Interviewer: Let's begin with the two chains. The target, a copper-binding protein, is: MKSLIKLTLATALAIGTVSGAFAQEFTKATVKKVDAKAKKVTLIHEELKSLEMPAMTMVFRVQDDAILEKLKEGANVEFVAERVNGKLTVTQVK
The starting binder, a nanobody, is: DVQLQASGGGSVQAGGSLRLSCVASQNAERNVFRGWYRQVPGSQRERVALINPNYDEYAGSVEGRFTISRDNAKNSIYLQMNNLKPEDSAVYYCRAVGDGDYWGQGTQVTVSS

Modelled complex:
Amino acid sequence: MKSLIKLTLATALAIGTVSGAFAQEFTKATVKKVDAKAKKVTLIHEELKSLEMPAMTMVFRVQDDAILEKLKEGANVEFVAERVNGKLTVTQVK
Amino acid sequence: DVQLQASGGGSVQAGGSLRLSCVASQNAERNVFRGWYRQVPGSQRERVALINPNYDEYAGSVEGRFTISRDNAKNSIYLQMNNLKPEDSAVYYCRAVGDGDYWGQGTQVTVSS
């Protein structure tokens, strides 16, 4: 068997789990405040089901400067938040 | 590491009142939210009441009957539960969210009709 066939089988198994295991929902929010020095953002966000958080205003860490550049006060954004080392962190912004 | 200690549960007849307390071991969670969740065996845990520096929020089923409050000097939050109904019976958990995300062990509330 060629190595490409083995990679295709692993990809097929990953496709089989993508529908449930790998989906990350983007959540709508308005950027209320950006603290660029602390790499933190205050978001007025819609429900975060995976974190059991309702629609609310919350402070998040920002994972890196590229994400921070996408967060402008007063803007409407869509984001993903995750628990990174136990800390609520914005890991993606559209 | 923050430890949360929930207390004040018990048995009460419908229409009665209870006050839940949750004491945090540290003050690390002052700037974000704390709250109460509840779980009936076999069901998903549901949000009951939240408080943060900017606002409080209630589940529609408890609005007007429950009041969350905070005493920062005691590192505590409270849930005043009035006009209790049998459907309010559950284990009540407190939560503190800041840099970390912490849960208390729960306190049982049982409301008899």
Where do they meet?

Designer: On a patch of the target that mixes greasy and charged residues. Met53, Pro54, Met56 and Met58 form the greasy part. Glu47 and Glu52 add negative charge on one side, while Arg83 and Lys87 add positive charge on the other. In the starting model, the binder's Phe33 packs on the methionines, Leu50 and Arg47 on Pro54, and Val32 on Met58. The side chain of its Arg95 hydrogen-bonds to the target's backbone at Leu51 and Glu52. Its Arg45 pairs with Glu52, Asp99 with Arg61, and Asp101 with Arg83. Numbers simply count along each chain, not by an antibody scheme.

Interviewer: How is each effect judged?

Designer: By computation alone: a structure prediction model supplies the poses, and its interface score decides each call, with nothing measured in a lab. Every variant is compared with the baseline, the best design so far.

Interviewer: First, L50Y/V97K/D101Q, with one mutation in CDR2 and two in CDR3. What is the expected affinity change?

Designer: A large predicted decrease, so the baseline stays. Leu50 packs on the target's Pro54, Val97 lightly touches Met58 and Leu88, and Asp101 pairs with Arg83. The variant gets no reliable pose, so its new contacts can't be read. One likely factor is that Gln101 has no charge to offer Arg83, but the three changes can't be separated.

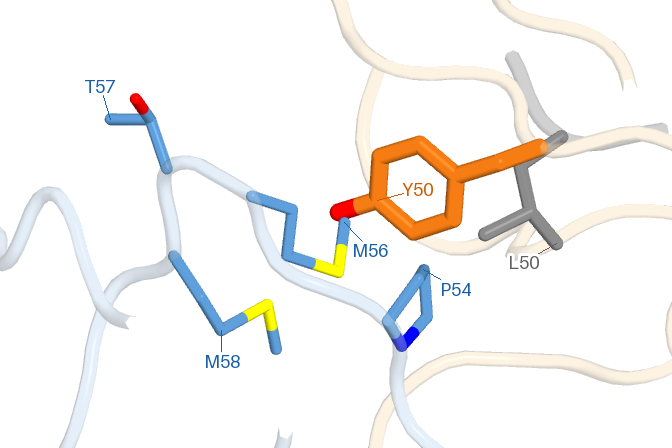
L50Y laid onto the earlier design's pose, with the old side chain gray, the new one orange and the target's Pro54, Met56, Thr57 and Met58 blue. Dashes in these pictures mark polar contacts in a single prediction; the text follows the consensus of the predictions, so the two can differ.

Interviewer: Next, F33L/L50D, in CDR1 and CDR2. Is the binder predicted to hold the target more or less avidly?

Designer: Far less avidly, it seems, and the baseline is kept. Phe33 packs on the target's Met53, Met56 and Met58, and Leu50 on Pro54. Again the model can't place the variant with confidence. Asp50 would set a charge against a greasy proline, which may hurt, though Leu33 also gives up an aromatic ring.

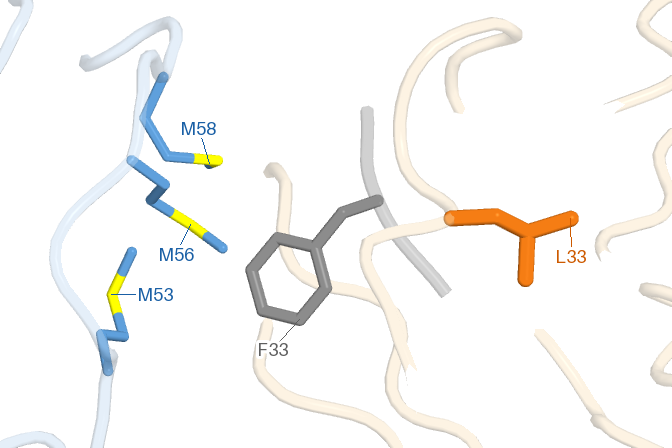
Close-up of F33L with the target's Met53, Met56 and Met58.

Interviewer: V32A/D99E trims a CDR1 side chain and lengthens a CDR3 acid. Would it make the binder better?

Designer: Probably, yes, and it becomes the new baseline. Ala32 still packs on the target's Met58. Asp99 pairs with Arg61 and packs on Lys87, whereas Glu99 pairs with Lys40 instead. The negative charge still finds a basic partner, which presumably helps keep this spot favorable. Which mutation brings the gain is unclear.

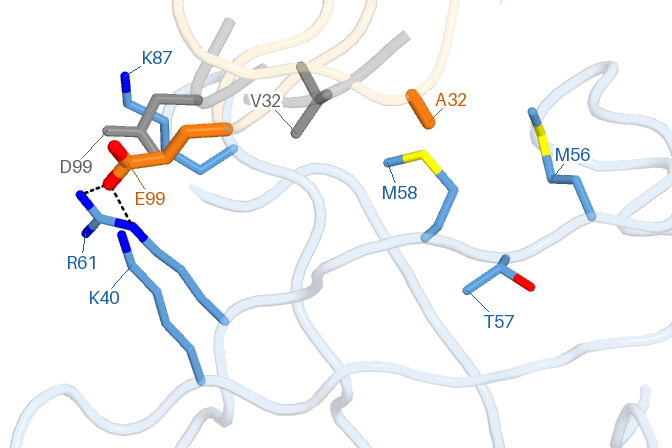
Close-up of V32A and D99E with the target's Lys40, Met56, Thr57, Met58, Arg61 and Lys87.

Interviewer: From there, E57V/G100N/Y102F, one in CDR2 and two in CDR3. What's the predicted effect on binding?

Designer: Negative, by the prediction, so the baseline holds. Glu57's light touch on the target's Pro54 disappears, as does Tyr102's on Lys87. Asn100 keeps Gly100's slight contact with Gly86 and Lys87. Elsewhere, the binder's Ala32 loses Met58, Asp101 loses Leu88, and Arg47 loses its salt bridge with Glu47. Losing that pairing of opposite charges probably contributes, but no single mutation can be blamed.

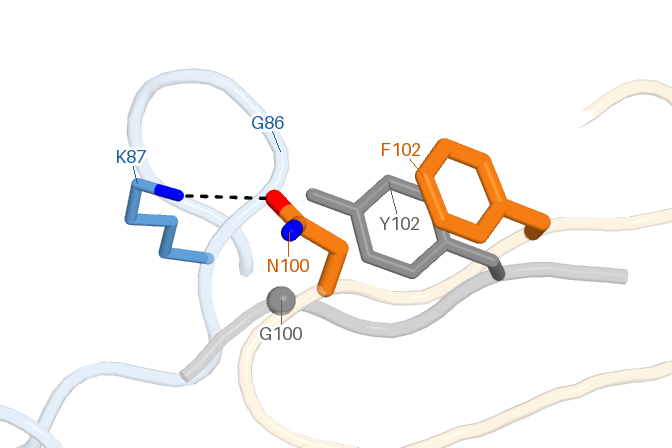
Close-up of G100N and Y102F with the target's Gly86 and Lys87.

Interviewer: A32M/F33R/L50Y changes two CDR1 residues and one in CDR2. What is the expected affinity change?

Designer: A predicted decrease, leaving the baseline in place. Met32 loses Ala32's packing on the target's Met58. Arg33 gives up Met53 but packs on Met56 and Met58, and its side chain hydrogen-bonds to the backbone of Thr57. Tyr50 keeps Pro54 and adds Met56, while Glu99 gains a backbone bond with Leu88. The new contacts don't rescue it, perhaps because a charged arginine is a poor match for methionines.

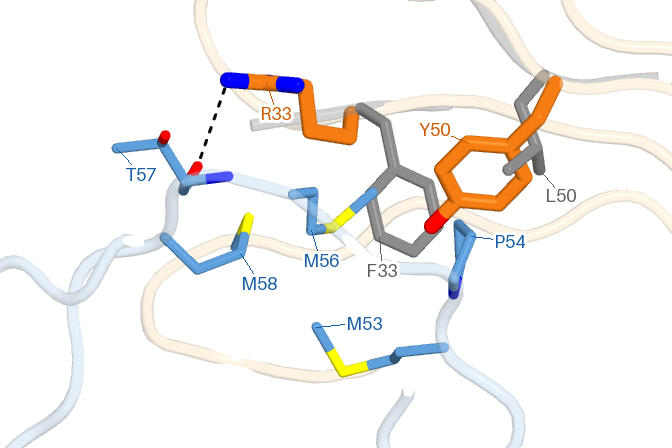
Close-up of F33R and L50Y with the target's Met53, Pro54, Met56, Thr57 and Met58.

Interviewer: D101E stands alone: same charge, slightly longer side chain, in CDR3. Is the predicted binding more or less avid?

Designer: Less avid, it seems, and the baseline remains. Glu101 keeps the salt bridge with the target's Arg83 and the backbone bond with Gly86, but loses Asp101's packing on Leu88. Trp103 also leaves Glu52, though Tyr55 now packs on Met56. The extra length probably suits this spot less well, even with the charge intact.

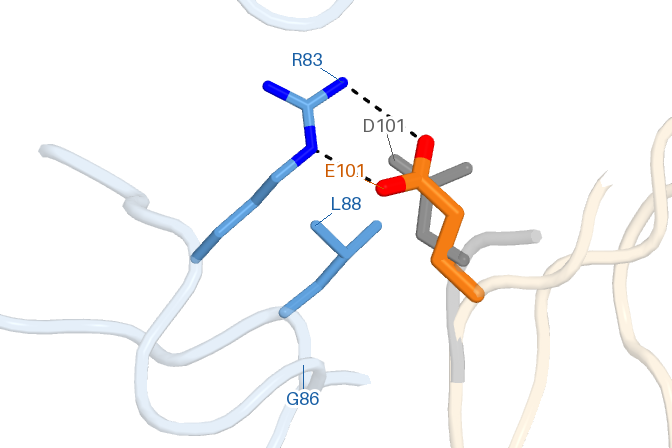
Close-up of D101E with the target's Arg83, Gly86 and Leu88.

Interviewer: Would F33I/D101R/Y102R, one mutation in CDR1 and two in CDR3, make the binder better?

Designer: Probably not; it looks far worse, so the baseline is unchanged. Phe33 packs on the target's Met53 and Met56, Asp101 holds Arg83, Gly86 and Leu88, and Tyr102 lightly touches Lys87. The variant's own placement is too uncertain to read. Two new arginines near Arg83 and Lys87 would likely bring repulsion, though Ile33 may matter as well.

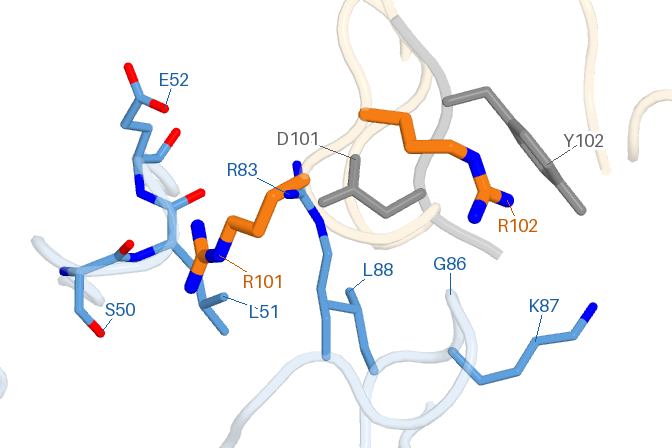
D101R and Y102R laid onto the earlier design's pose, with the target's Ser50, Leu51, Glu52, Arg83, Gly86, Lys87 and Leu88.

Interviewer: L50R/G100I/D101W brings three larger side chains, one in CDR2 and two in CDR3. The predicted effect?

Designer: Negative, and strongly so by the prediction; the baseline stands. Leu50 packs on the target's Pro54, Gly100 brushes Gly86 and Lys87, and Asp101 pairs with Arg83. No trustworthy pose replaces them. Trp101 can't supply the acid's charge to Arg83, a plausible part of the loss, but the mutations come as a set.

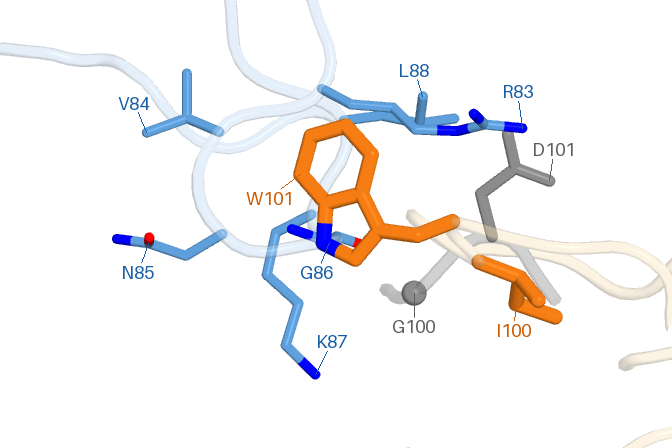
G100I and D101W laid onto the earlier design's pose, with the target's Arg83, Val84, Asn85, Gly86, Lys87 and Leu88.

Interviewer: L50V/Y55W/E99D has two mutations in CDR2 and restores the original acid in CDR3. What is the expected affinity change?

Designer: A predicted increase, and this variant becomes the baseline. Val50 touches the target's Pro54 more lightly than Leu50 does. Trp55 packs on Met56, where Tyr55 makes only slight contact. Asp99 pairs with Lys40, Arg61 and Lys87, against Lys40 alone for Glu99. Tryptophan's large aromatic surface probably suits the methionine, but the credit is shared among all three.

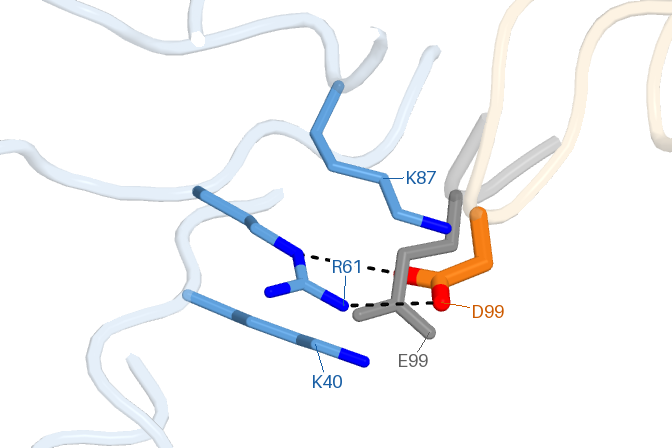
Close-up of E99D with the target's Lys40, Arg61 and Lys87.

Interviewer: G98D puts a charged side chain where CDR3 has none. Is the predicted binding more or less avid?

Designer: Less avid, it seems, so the baseline is kept. Both Gly98 and Asp98 only graze the target's Met58, so the contacts themselves don't explain the drop. A charge beside a greasy methionine may be unwelcome.

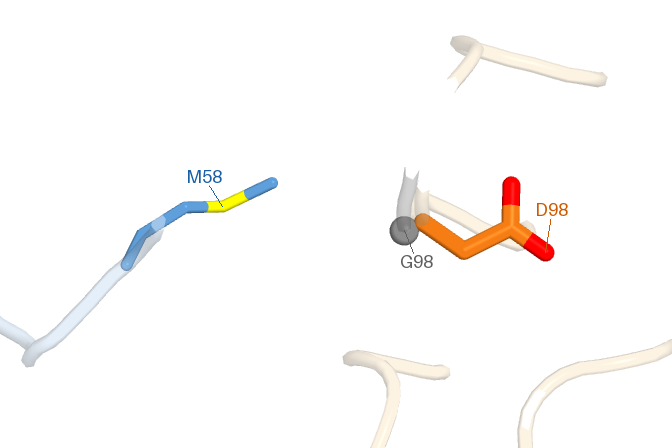
Close-up of G98D with the target's Met58.

Interviewer: A32P, alone in CDR1. Would it make the binder better?

Designer: Probably, yes, and it is the new baseline. Neither Ala32 nor Pro32 has a steady contact with the target here. Elsewhere, Val97 gains packing on Met53, and Asp99 exchanges its salt bridges with Lys40, Arg61 and Lys87 for a hydrogen bond from its own backbone to Lys87. The contacts don't settle the cause; proline's stiffness may help hold the loop.

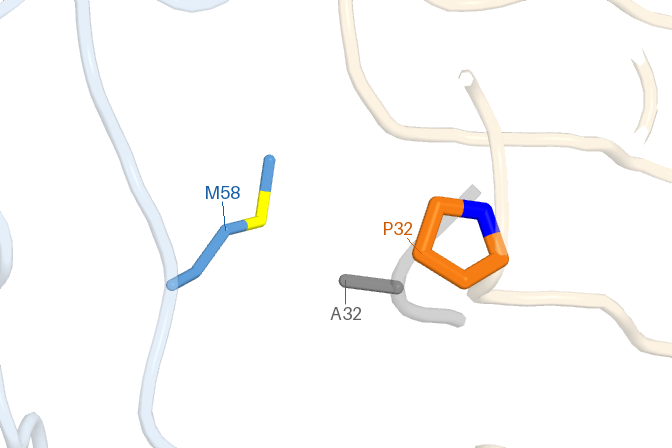
Close-up of A32P with the target's Met58.

Interviewer: P32A/D99E/D101E reverses that proline and lengthens both CDR3 acids. The predicted effect?

Designer: Negative, with a large predicted loss, and the baseline stays. Ala32, like Pro32, has no steady contact. Glu99 pairs with the target's Lys40 but loses the backbone bond to Lys87. Glu101 keeps Arg83 and Gly86, packing on Arg83 rather than Leu88. Val97 also loses Met53. The longer acids may fit less well, but the shares can't be divided.

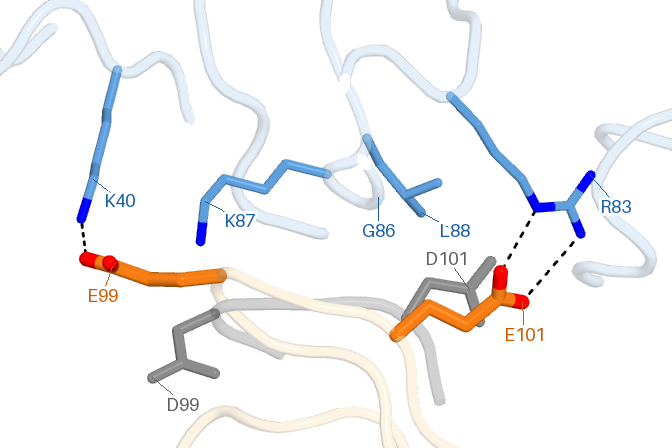
Close-up of D99E and D101E with the target's Lys40, Arg83, Gly86, Lys87 and Leu88.

Interviewer: N31F/N52G/D99E spans all three CDRs. What is the expected affinity change?

Designer: A predicted decrease; the baseline is retained. Phe31, like Asn31, finds no steady partner, and Gly52 drops Asn52's light touch on the target's Met56. Glu99 has only slight contacts, with Lys40, Gly86, Lys87 and Leu88, in place of Asp99's backbone bond to Lys87. Asp101 gains packing on Arg83, but Val97 loses Met53. That lost greasy contact may matter, whichever mutation causes it.

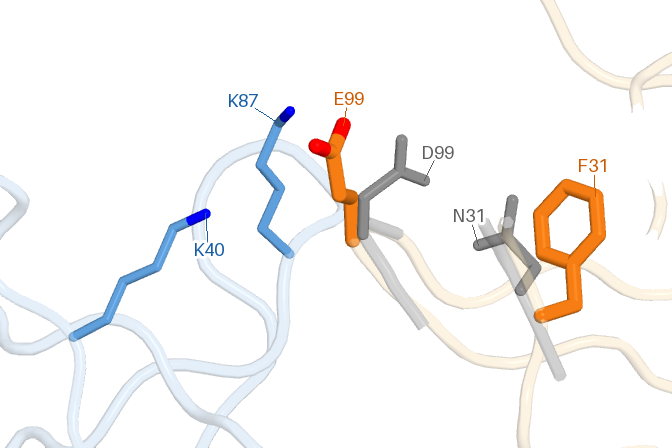
Close-up of N31F and D99E with the target's Lys40 and Lys87.

Interviewer: And N31F/G98D/D99E, is it predicted to be more or less avid?

Designer: Less avid, it seems, so no new baseline. Phe31 still has no steady contact. Asp98 lightly touches the target's Met58, Val59 and Leu88. Glu99 pairs with Lys40 and Arg61 and makes a backbone bond with Leu88, losing the one to Lys87. Pro32 gains Met58 while Val97 loses Met53. More ionic contact doesn't bring a better prediction; the charge at 98, near greasy residues, may be a cost.

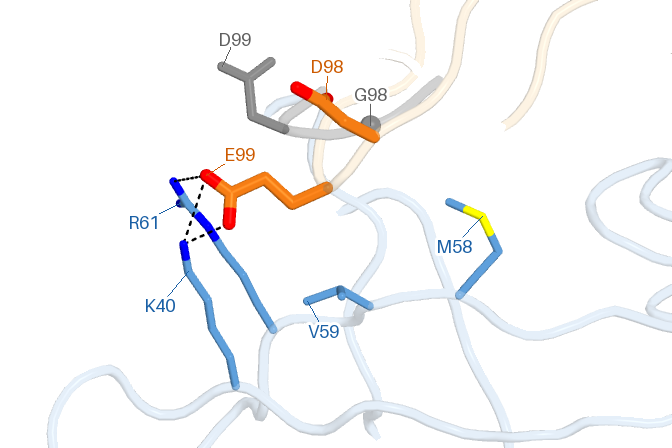
Close-up of G98D and D99E with the target's Lys40, Met58, Val59 and Arg61.

Interviewer: Would D99E/D101E, lengthening both CDR3 acids with Pro32 in place, be better?

Designer: Probably not; it looks worse, and the baseline holds. Glu99 only grazes the target's Lys87, without the backbone bond. Glu101 keeps Arg83 and Gly86 but loses Leu88. The binder's Arg45 also ends up near the target's Arg83, and those like charges probably repel.

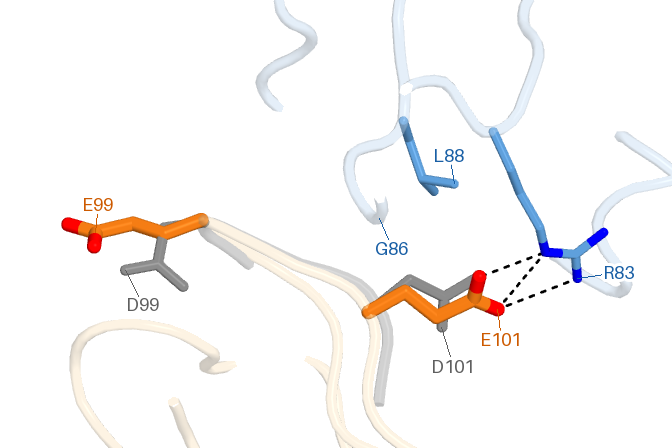
Close-up of D99E and D101E with the target's Arg83, Gly86 and Leu88.

Interviewer: R95K keeps the positive charge in CDR3. The predicted effect?

Designer: Negative, and heavily so by the prediction; the baseline stays. Arg95's side chain hydrogen-bonds to the target's backbone at Leu51 and Glu52. With Lys95 the model no longer commits to a pose. Lysine has fewer hydrogen-bonding groups than arginine, so it probably can't fully stand in.

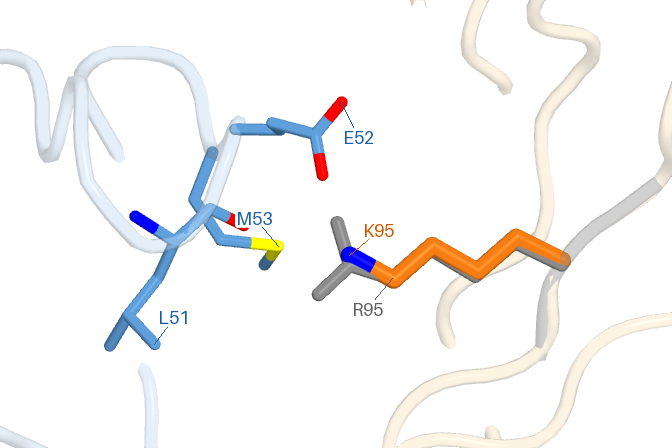
R95K laid onto the earlier design's pose, with the target's Leu51, Glu52 and Met53.

Interviewer: G98D/D99E, neighbors in CDR3. What is the expected affinity change?

Designer: A large predicted decrease, so the baseline remains. Asp98 lightly touches the target's Met58 and Val59. Glu99 pairs with Lys40 and bonds through its backbone to Leu88 instead of Lys87. Asp101 gains packing on Arg83, but Phe33 and Val97 both lose Met53. Losing that greasy contact likely outweighs the added ionic one.

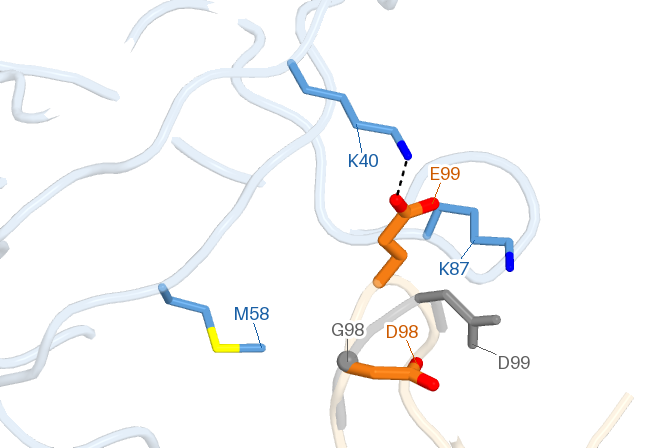
Close-up of G98D and D99E with the target's Lys40, Met58 and Lys87.

Interviewer: D101E again, now on a baseline with Val50, Trp55, Asp99 and Pro32. Is it predicted to be more or less avid?

Designer: Far less avid, it seems, and the baseline is kept. Asp101 pairs with the target's Arg83, bonds to Gly86 through its backbone and packs on Leu88. Here Glu101 leaves no dependable pose to compare. As before, the extra length is the likely problem, since the charge is unchanged.

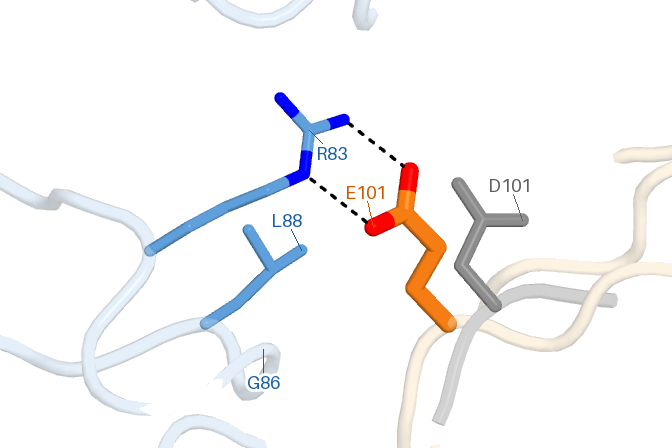
Close-up of D101E with the target's Arg83, Gly86 and Leu88.

Interviewer: Then N52R/R95K/D99E, one mutation in CDR2 and two in CDR3. Would it be better?

Designer: Probably not; it looks far worse, and the baseline stands. Asn52 lightly touches the target's Met56, Arg95 holds the backbone of Leu51 and Glu52, and Asp99's backbone bonds to Lys87. The variant's pose is too doubtful to show what replaces them. Losing Arg95 is a likely contributor, given how R95K fares alone.

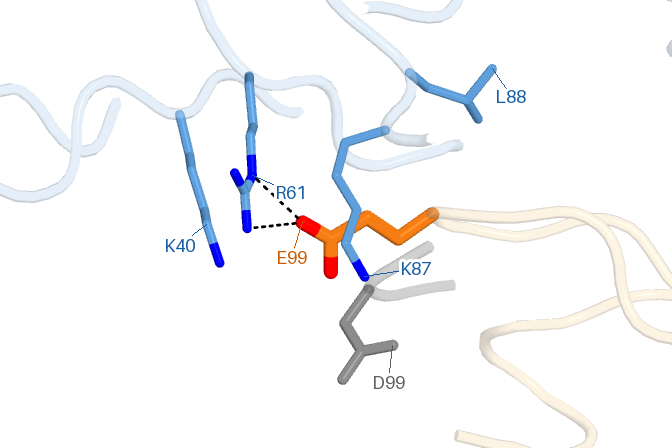
Close-up of D99E with the target's Lys40, Arg61, Lys87 and Leu88.

Interviewer: So which design ends up best?

Designer: The baseline after A32P. Against the start it carries V32P/L50V/Y55W, with Asp99 back in place, and it is predicted to bind far better. Its sequence is: DVQLQASGGGSVQAGGSLRLSCVASQNAERNPFRGWYRQVPGSQRERVAVINPNWDEYAGSVEGRFTISRDNAKNSIYLQMNNLKPEDSAVYYCRAVGDGDYWGQGTQVTVSS

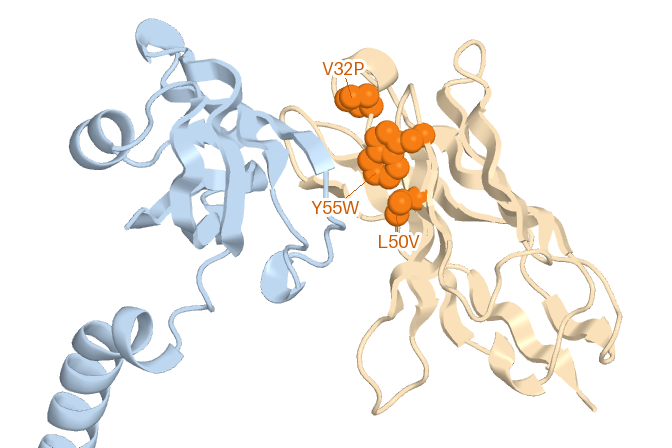
The whole final complex, with the target pale blue, the binder pale orange and the side chains that differ from the start shown as orange spheres.

Interviewer: What does this target want from a binder?

Designer: The predictions favor greasy side chains over the methionine patch, with well-placed charges around it. Phe33 and Trp55 cover Met56 and Pro54, and Phe33 also reaches Met53. Leucine, isoleucine and arginine at 33 all appear in losing variants, though never alone. Val97 adds packing on Met53, Met58 and Leu88, and the one variant with lysine there does badly, again in company.

Arg95 is the clearest polar requirement: even lysine alone is predicted to be much worse. Asp101 comes next, since it serves Arg83, Gly86 and Leu88 together, and glutamate alone loses on both baselines tried. Position 99 favors an acid near Lys40, Arg61 and Lys87, but its best length stays open, because aspartate and glutamate each appear in a gain and always alongside other mutations.

Position 98 favors glycine over aspartate. Position 32 favors proline over alanine, despite no steady contact. At 50, valine sits in a winning set, while tyrosine, aspartate and arginine sit in losing ones. In the framework, Arg45 and Arg47 face the target's Glu52 and Glu47, a sensible match of charges, though neither is tested by mutation. Above all, the predictions favor avoiding positive charge facing Arg83 and Lys87, avoiding charge against the methionines, and not assuming that more salt bridges mean a better binder.